The binder covers a patch of the ribosomal processing cysteine protease Prp from Clostridia that centres on an exposed β-strand. The patch extends over neighbouring nonpolar side chains of the sheet and onto flanking loops and helices that carry acidic residues. All structures and binding outcomes described here are computed predictions, not measurements.

Target sequence: MINAIIYRKDGKICGVELTGHAGYAKAGEDIVCSAVSALTLNTINAIEHFTEIPFRCEADEKKGGFLKVLFPLEGMADHDTQLLLQTLEMGLSAIETEYNRYFTLNDKEV

Starting sequence of the 75-residue minibinder: GFRVEEIGGDRVFEEPAIMSERNFKKLLRLAKIDPEEMVKRVKEEVKKNGSVVLDLKYEFQGKTYRSILRLSPPN

Predicted starting complex, target first:
């Protein structure tokens, strides 16, 4: 099962966290993990390339696939950063709709 | 990179997290600090003292922000 958390503060996205167990994959889980990872990494790369927002990012594959990205207050005010993060949330929500046996998406207020 | 803890200012998250040197330089440029010289100074201070505290004030899109950061090795 892959779990995603979208962190919000006052209606703005300020973080994304992915956790998942890569051990005994079931049918379809590998595809879902790849889709979630590709969307998330592409979004992070786009923010780094197209914006000047300094974010914090931690990844640890040894603990069963861990990725955490945290944005400062200026990222919450930055239109381009928020649009990219909202686009990511839209894509993750679509994956959850089709593959809810393998992936969950949760929202958490900070 | 650096392990970064927001210990004051306009905080969003209290837990430490990893910030790449590239992202740290972005923050330094927003604060109008020479990124190459400051990164060198921070690395020396972290090696000598285990950590360093920076009080950064900067502007972004007409708004002023303040971050008080403790930087340490990215264990």
């Amino acid at each position: 099962m892959i779990n995603a958390i979208i962190y919000r503060k006052d209606g703005k996205i300020c973080g994304v966290e992915l956790t998942g167990h890569a051990g005994y994959a079931k049918a379809g889980e590998d595809i879902v993990c790849s889709a979630v990872s590709a969307l998330t990494l592409n979004t992070i790369n786009a923010i780094e390339h197209f914006t000047e927002i300094p974010f914090r990012c931690e990844a640890d594959e040894k603990k069963g696939g861990f990725l955490k990205v945290l944005f400062p207050l200026e990222g919450m005010a930055d239109h381009d950063t928020q649009l990219l993060l909202q686009t990511l949330e839209m894509g993750l929500s679509a994956i959850e709709t089709e593959y809810n046996r393998y992936f969950t998406l949760n929202d958490k207020e900070v | 990179g650096f392990r970064v803890e927001e210990i004051g200012g306009d905080r969003v998250f209290e837990e430490p997290a990893i910030m790449s040197e590239r992202n740290f330089k972005k923050l330094l440029r927003l604060a109008k600090i020479d990124p190459e010289e400051m990164v060198k100074r921070v690395k020396e201070e972290v090696k000598k003292n285990g950590s360093v505290v920076l009080d950064l004030k900067y502007e972004f899109q007409g708004k002023t922000y303040r971050s008080i950061l403790r930087l340490s090795p990215p264990n």

At the start, binder Ile18 pairs backbone to backbone with target Cys57, while binder Val4, Ala17 and Met19 gather around target Arg56. The binder's first helix lies along the target between Glu48 and Phe55. Binder Phe13 rests on target Tyr7, Cys14, Leu70 and Val110, and binder Tyr58, Phe60, Gln61 and Tyr65 face the target stretch from Leu73 to Asp78. Each step mutates the parent sequence, meaning the best design so far, and is compared with it.

## Step 1: positions 6, 19 and 60

Mutating Glu6 to Gln, Met19 to Ile and Phe60 to Glu is predicted to be severely damaging. The variant has no reliable placement on the target. In the parent sequence, binder Phe60 lies against target Ile53, Glu74 and Asp78, so a glutamate here may both lose nonpolar contact and meet like charges. The other mutations, both near target Arg56, could also contribute.

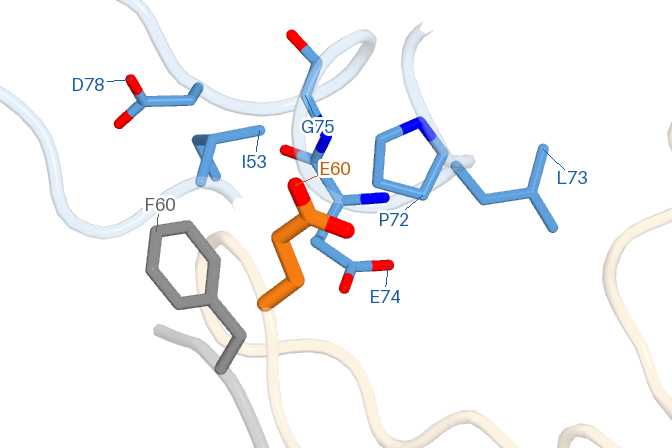
Phe60 to Glu, overlaid on the parent pose near target Ile53, Glu74 and Asp78, with the old side chain gray, the new one orange and target residues blue. Only one of the repeated predictions is pictured each time, with dashes for its possible hydrogen bonds; the description keeps to bonds found in a majority of the models.

## Step 2: positions 22 and 60

With Arg22 to Glu and Phe60 to Arg, predicted affinity falls sharply. No dependable complex emerges. Binder Arg22 forms a salt bridge with target Glu48, which charge reversal would turn into repulsion. Arginine at binder position 60 complements the nearby acids in charge but may replace the phenyl ring poorly; the two effects cannot be separated.

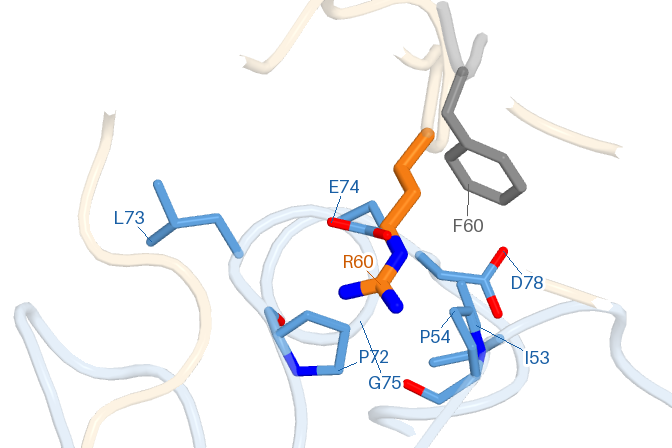
Phe60 to Arg, overlaid on the parent pose beside target Ile53, Glu74 and Asp78.

## Step 3: positions 10, 13 and 17

The combination of Asp10 to Glu, Phe13 to Tyr and Ala17 to Val is predicted to be tolerated, without a gain, and is not kept. Binder Tyr13 gives up packing with target Tyr7, Cys14 and Val110 but hydrogen-bonds to the backbone of Cys14 and Phe71. Binder Val17 adds contact with target Leu70, while binder Glu10 only grazes target Leu73. Gains and losses may cancel.

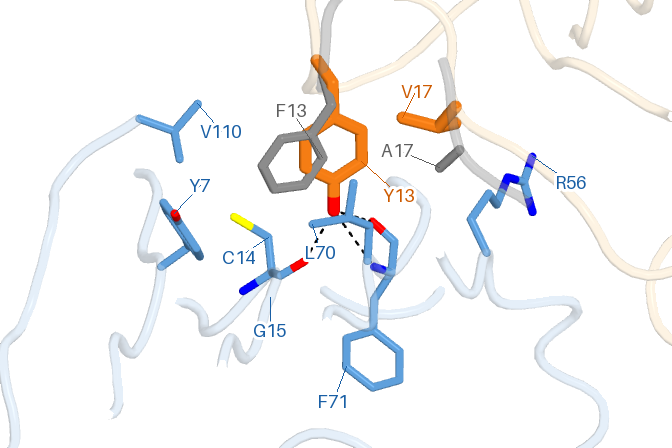
Phe13 to Tyr and Ala17 to Val, with target Cys14, Arg56, Leu70 and Phe71.

## Step 4: positions 13, 14 and 66

The modelled interaction gets much weaker with Phe13 to Glu, Glu14 to Ser and Arg66 to Glu, and the binder's position becomes uncertain. Of the original residues, only Phe13 contacts the target consistently. Placing a carboxylate on its largely nonpolar site is the likeliest cause, although that mutation is not tested alone.

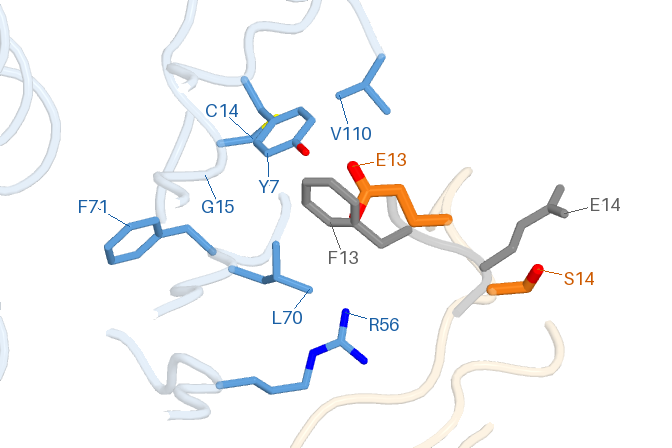
Phe13 to Glu and Glu14 to Ser, superimposed on the parent pose near target Tyr7, Cys14 and Leu70.

## Step 5: position 61

Gln61 to Lys is predicted to improve binding greatly, and this variant becomes the parent sequence. A hydrogen bond from this binder loop to target Asp78 becomes a salt bridge. A positive side chain plausibly suits this acidic part of the target.

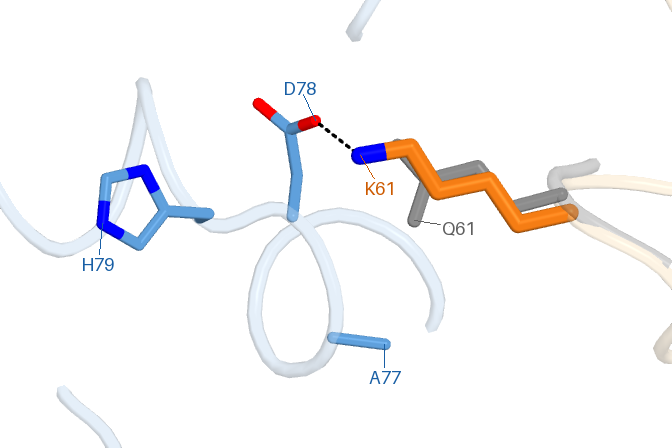
Gln61 to Lys beside target Ala77, Asp78 and His79.

## Step 6: positions 15 and 16

Predicted affinity is far lower after Glu15 to Met and Pro16 to Trp, with no convincing bound arrangement. Binder Glu15 makes a salt bridge with target Lys68 that methionine cannot form. Binder Pro16 hardly meets the target, but exchanging its rigid ring for a bulky indole could reshape the loop leading into the pairing strand.

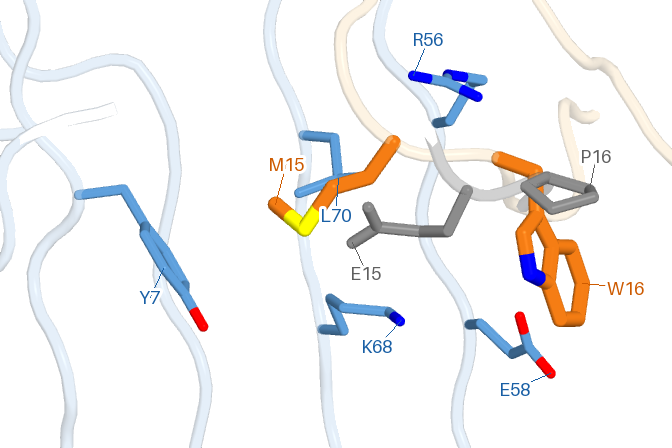
Glu15 to Met and Pro16 to Trp, overlaid on the parent pose near target Arg56, Glu58 and Lys68.

## Step 7: positions 4 and 23

Together, Val4 to Asp and Asn23 to Thr are predicted to impair binding severely. The variant cannot be placed with confidence. Binder Val4 leans on target Arg56, and binder Asn23 fits against target Pro54 and Phe55, hydrogen-bonding to the latter's backbone. Threonine may not reach that backbone, and aspartate generally suits a strand less well than valine.

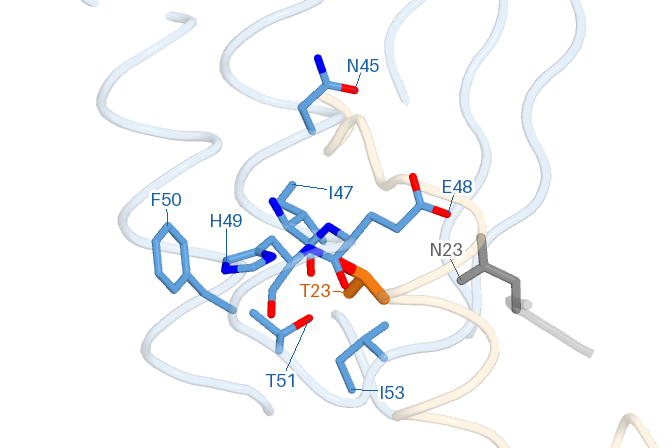
Asn23 to Thr, superimposed on the parent pose with target Ile47, Glu48 and Ile53.

## Step 8: positions 22 and 53

Predicted affinity rises when the binder carries Arg22 to Lys and Val53 to Ile, and both mutations are carried forward. Binder Lys22 rests against target Glu48 as the arginine does, preserving the positive charge. Binder residue 53 makes no persistent target contact in either form. The contacts do not explain the gain.

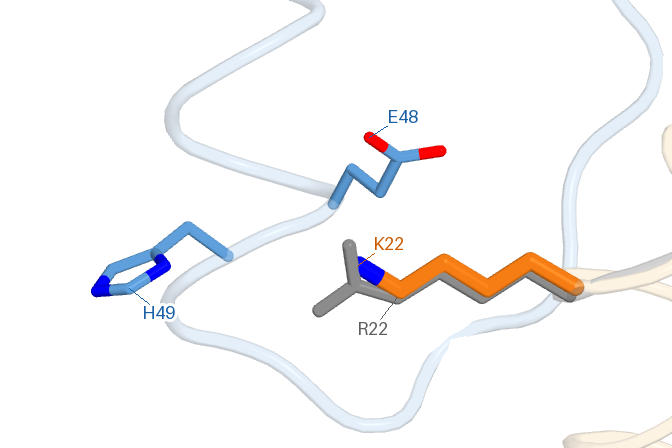
Arg22 to Lys next to target Glu48 and His49.

## Step 9: positions 23 and 61

Asn23 to Gln with Lys61 to Asn is predicted to be highly damaging, leaving the binding mode unresolved. The extra methylene at binder position 23 may misalign the amide that bonds to the backbone of target Phe55. Asparagine at binder position 61 also cannot keep the salt bridge to target Asp78.

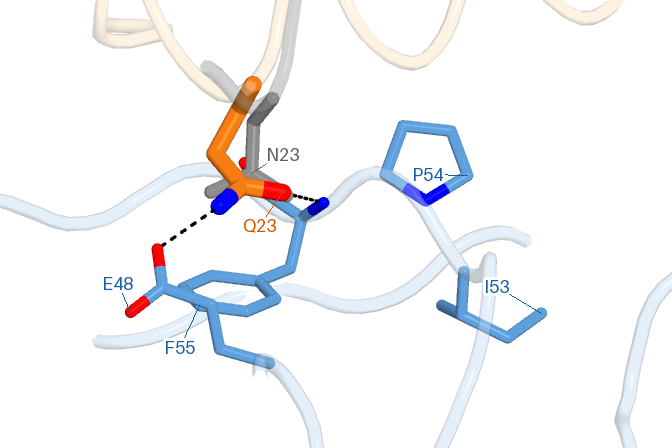
Asn23 to Gln with target Glu48, Pro54 and Phe55.

## Step 10: position 6

On mutation of Glu6 to Asn, the modelled interaction gets far weaker, and no trustworthy pose remains. Although marginal in the starting design, binder Glu6 lies against target Arg56 and forms a salt bridge with it in the current parent sequence. Asparagine is shorter and neutral, so lost reach and charge are a reasonable explanation.

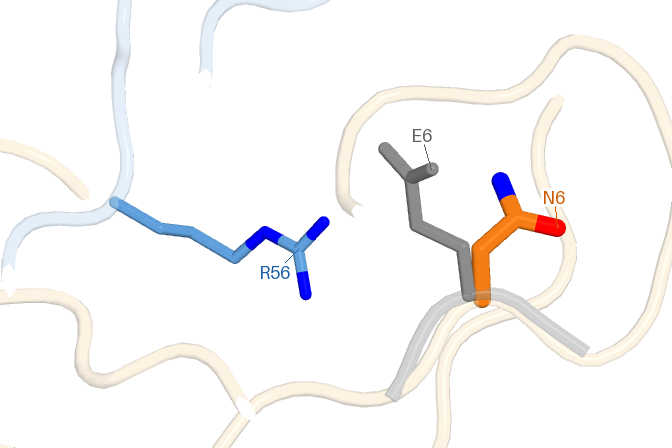
Glu6 to Asn, overlaid on the parent pose beside target Arg56.

## Step 11: positions 11, 17 and 58

Arg11 to Ser, Ala17 to Leu and Tyr58 to Lys are jointly predicted to be advantageous, and all enter the parent sequence. Where binder Ala17 meets only target Arg56, leucine also reaches Cys57, Glu58, Lys68 and Leu70. Binder Lys58 replaces a hydrogen bond to target Glu74 with a salt bridge, while binder position 11 remains without stable contact. Among other gains, binder Arg3 pairs with target Glu58. Fuller packing and charge pairing may both help.

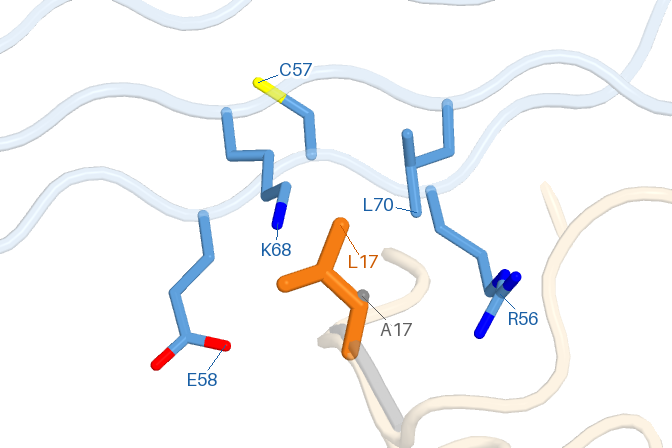
Ala17 to Leu among target Arg56, Cys57, Glu58, Lys68 and Leu70.

## Step 12: positions 12, 17 and 65

Predicted affinity falls with Val12 to Leu, Leu17 to Gly and Tyr65 to Phe. Binder Leu12 adds contact with target Lys9, and binder Phe65 retains the tyrosine's partners. Binder Gly17, however, only skims the target strand, and binder Val4 loses its hold on target Arg56. Removing the leucine side chain is the most plausible cause, despite new contacts from binder Lys26.

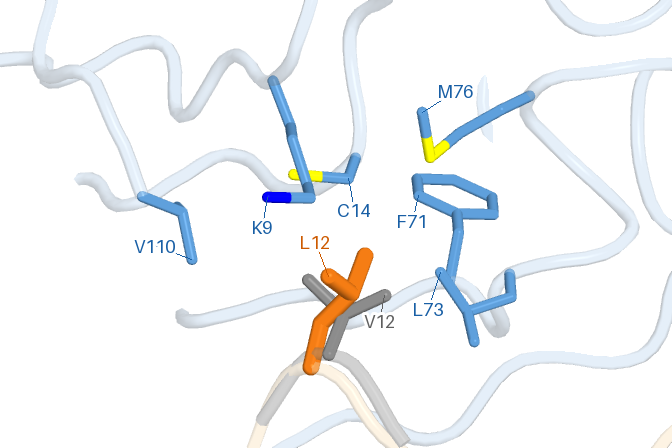
Val12 to Leu near target Lys9, Cys14 and Leu73.

## Step 13: position 61

Reverting Lys61 to Gln leaves predicted affinity about the same, and the parent sequence keeps lysine. The salt bridge to target Asp78 disappears, while binder Leu30 gains contact with target Glu74. The contrast with step 5 suggests that this bridge matters less once the intervening mutations are present.

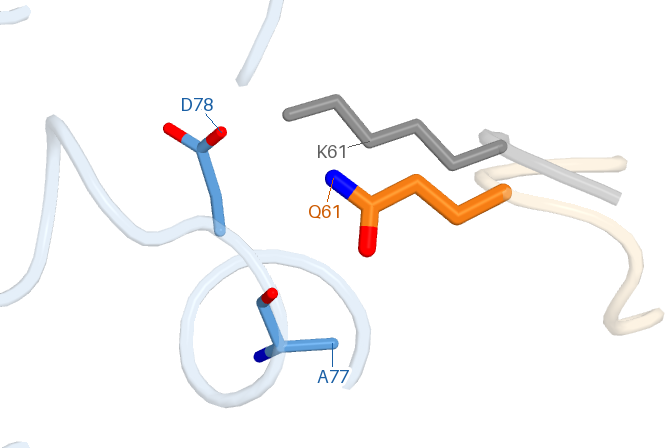
Lys61 to Gln beside target Ala77 and Asp78.

## Step 14: position 19

Met19 to Ser is predicted to impair binding greatly. Methionine lies against target Arg56, whereas serine merely brushes target Phe55. Binder Val4 also loses its contacts with target Arg56, and binder Arg3 its salt bridge to target Glu58. The long nonpolar side chain thus appears to help seat the binder's first strand.

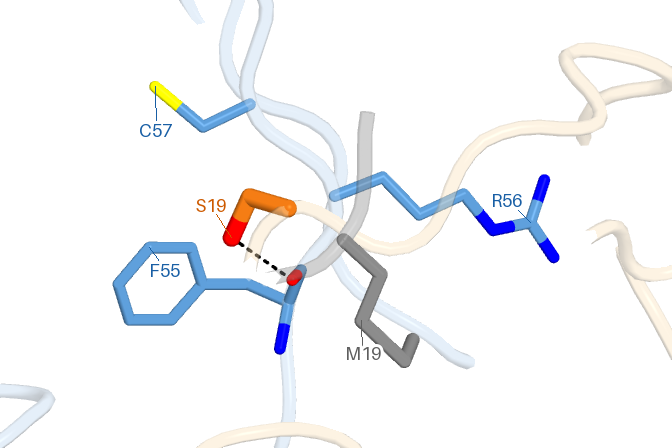
Met19 to Ser with target Phe55, Arg56 and Cys57.

## Step 15: position 12

Val12 to Met is predicted to be tolerated, with no clear benefit, so valine stays. Methionine keeps contact with target Cys14 and Leu73 and extends to Lys9, Pro72 and Met76. Covering more surface from this loop position seems to add little.

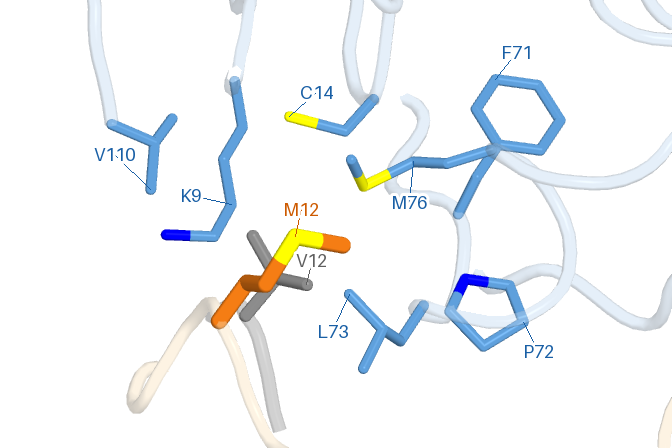
Val12 to Met among target Lys9, Cys14, Pro72, Leu73 and Met76.

## Step 16: positions 12, 23 and 26

After Val12 to Phe, Asn23 to Tyr and Lys26 to Asp, predicted affinity is much lower and the complex is poorly defined. Binder Lys26 hydrogen-bonds to the backbone of target Glu48 and Thr51; aspartate cannot donate such bonds and brings negative charge near target Glu52. The aromatic replacements, particularly at binder position 23, may also be too bulky.

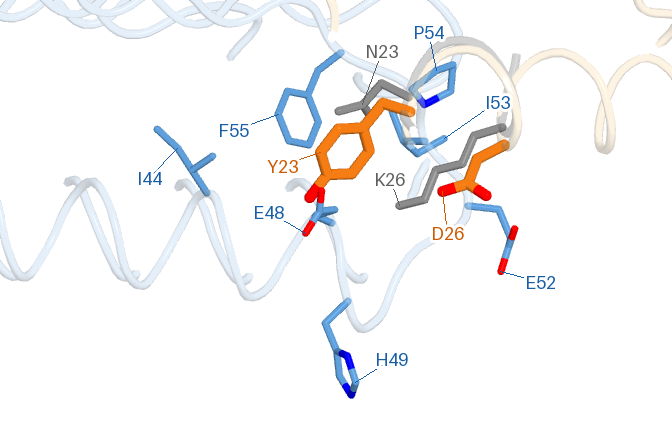
Asn23 to Tyr and Lys26 to Asp, superimposed on the parent pose near target Glu48, Glu52, Pro54 and Phe55.

## Step 17: position 13

The modelled interaction is essentially unchanged by Phe13 to Ile, which is not adopted. Isoleucine loses target Cys14 but still meets Tyr7, Leu70 and Val110 and retains the backbone hydrogen bond to Arg56. This site apparently accepts nonpolar bulk without needing an aromatic ring.

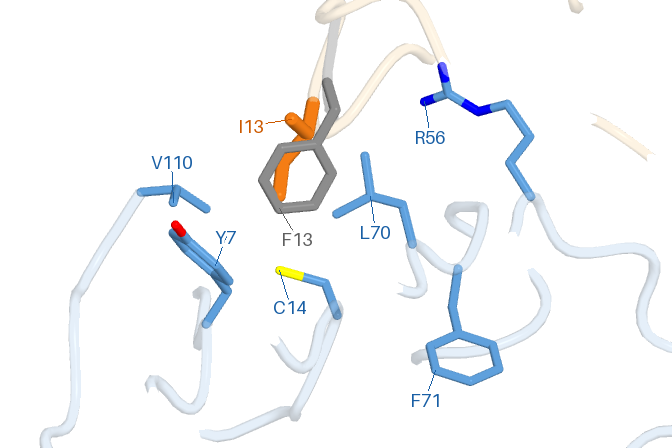
Phe13 to Ile with target Tyr7, Cys14, Leu70 and Val110.

## Step 18: positions 3 and 30

Arg3 to Lys and Leu30 to Val make predicted affinity fall steeply. Binder Lys3 fails to maintain the salt bridge to target Glu58, and binder Val30 loses the leucine's packing against target Pro54. Both mutations preserve chemical class but shorten the side chain, suggesting that reach matters at one or both positions.

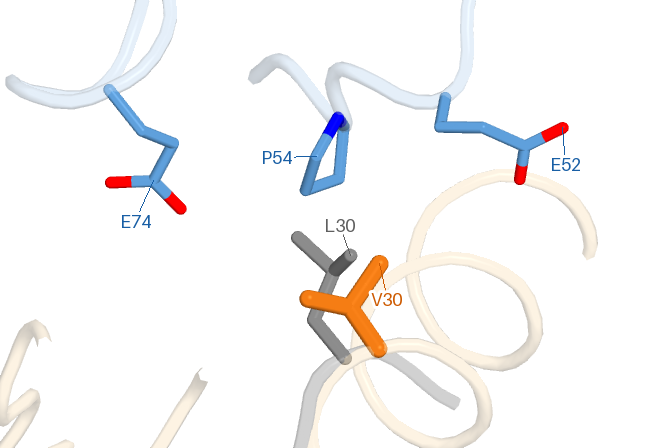
Leu30 to Val near target Glu52, Pro54 and Glu74.

## Step 19: position 17

Leu17 to His is predicted to be very damaging. Histidine holds none of the leucine's contacts, and binder Arg3, Glu6 and Glu15 lose their salt bridges to target Glu58, Arg56 and Lys68, respectively. A polar ring probably fits poorly against target Leu70 and the aliphatic stems of its charged neighbours, displacing the binder.

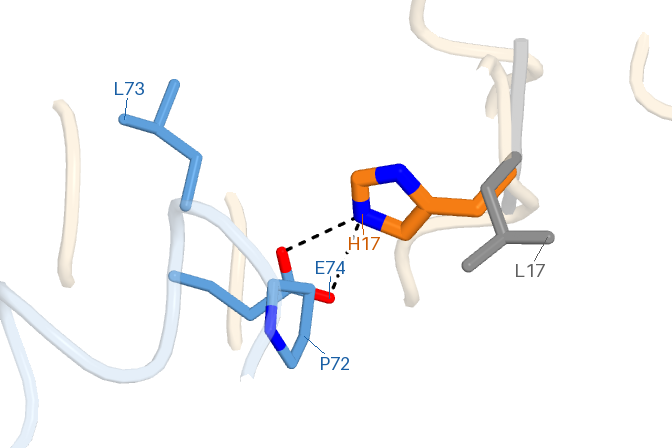
Leu17 to His, with the parent binder laid onto the new pose and target Pro72, Leu73 and Glu74 shown.

## The resulting design

The best design comes from step 11 and has far higher predicted affinity than the start, with a confidently modelled interface. It carries Arg11 to Ser, Ala17 to Leu, Arg22 to Lys, Val53 to Ile, Tyr58 to Lys and Gln61 to Lys.

Final sequence: GFRVEEIGGDSVFEEPLIMSEKNFKKLLRLAKIDPEEMVKRVKEEVKKNGSVILDLKKEFKGKTYRSILRLSPPN

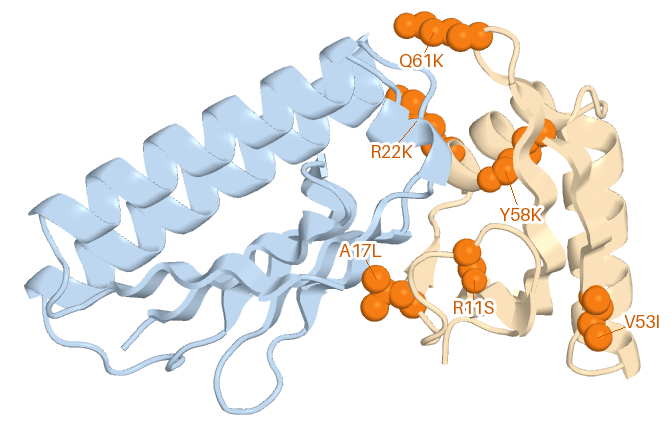
The final complex, with the target pale blue, the binder pale orange and side chains that differ from the start as orange spheres.

## What the predictions favor

The predictions favor a binder that pairs its backbone with target Cys57, here through Ile18, and surrounds target Arg56. Binder position 17 is best served by an aliphatic residue such as leucine, position 19 by a long nonpolar one such as methionine, and position 6 by glutamate. Histidine, serine and asparagine at these respective positions each suffice to lower predicted affinity sharply. Binder Arg3 and Glu15 add salt bridges to target Glu58 and Lys68. Binder position 13 accepts phenylalanine or isoleucine on the nonpolar patch around target Leu70, while enlarging position 12 brings no evident benefit.

On the acidic flanks, the favored binder has positive side chains at positions 22, 26, 58 and 61, although the value of Lys61 depends on the rest of the sequence. It also keeps Asn23 bonded to the target backbone, Leu27 and Leu30 against target Pro54, and Phe60 against target Ile53. Evidence from combined mutations, which is less certain, argues against acidic residues at binder positions 4, 13, 22 and 26, either charge at 60, replacement of Asn23, and shorter side chains at 3, 17 and 30.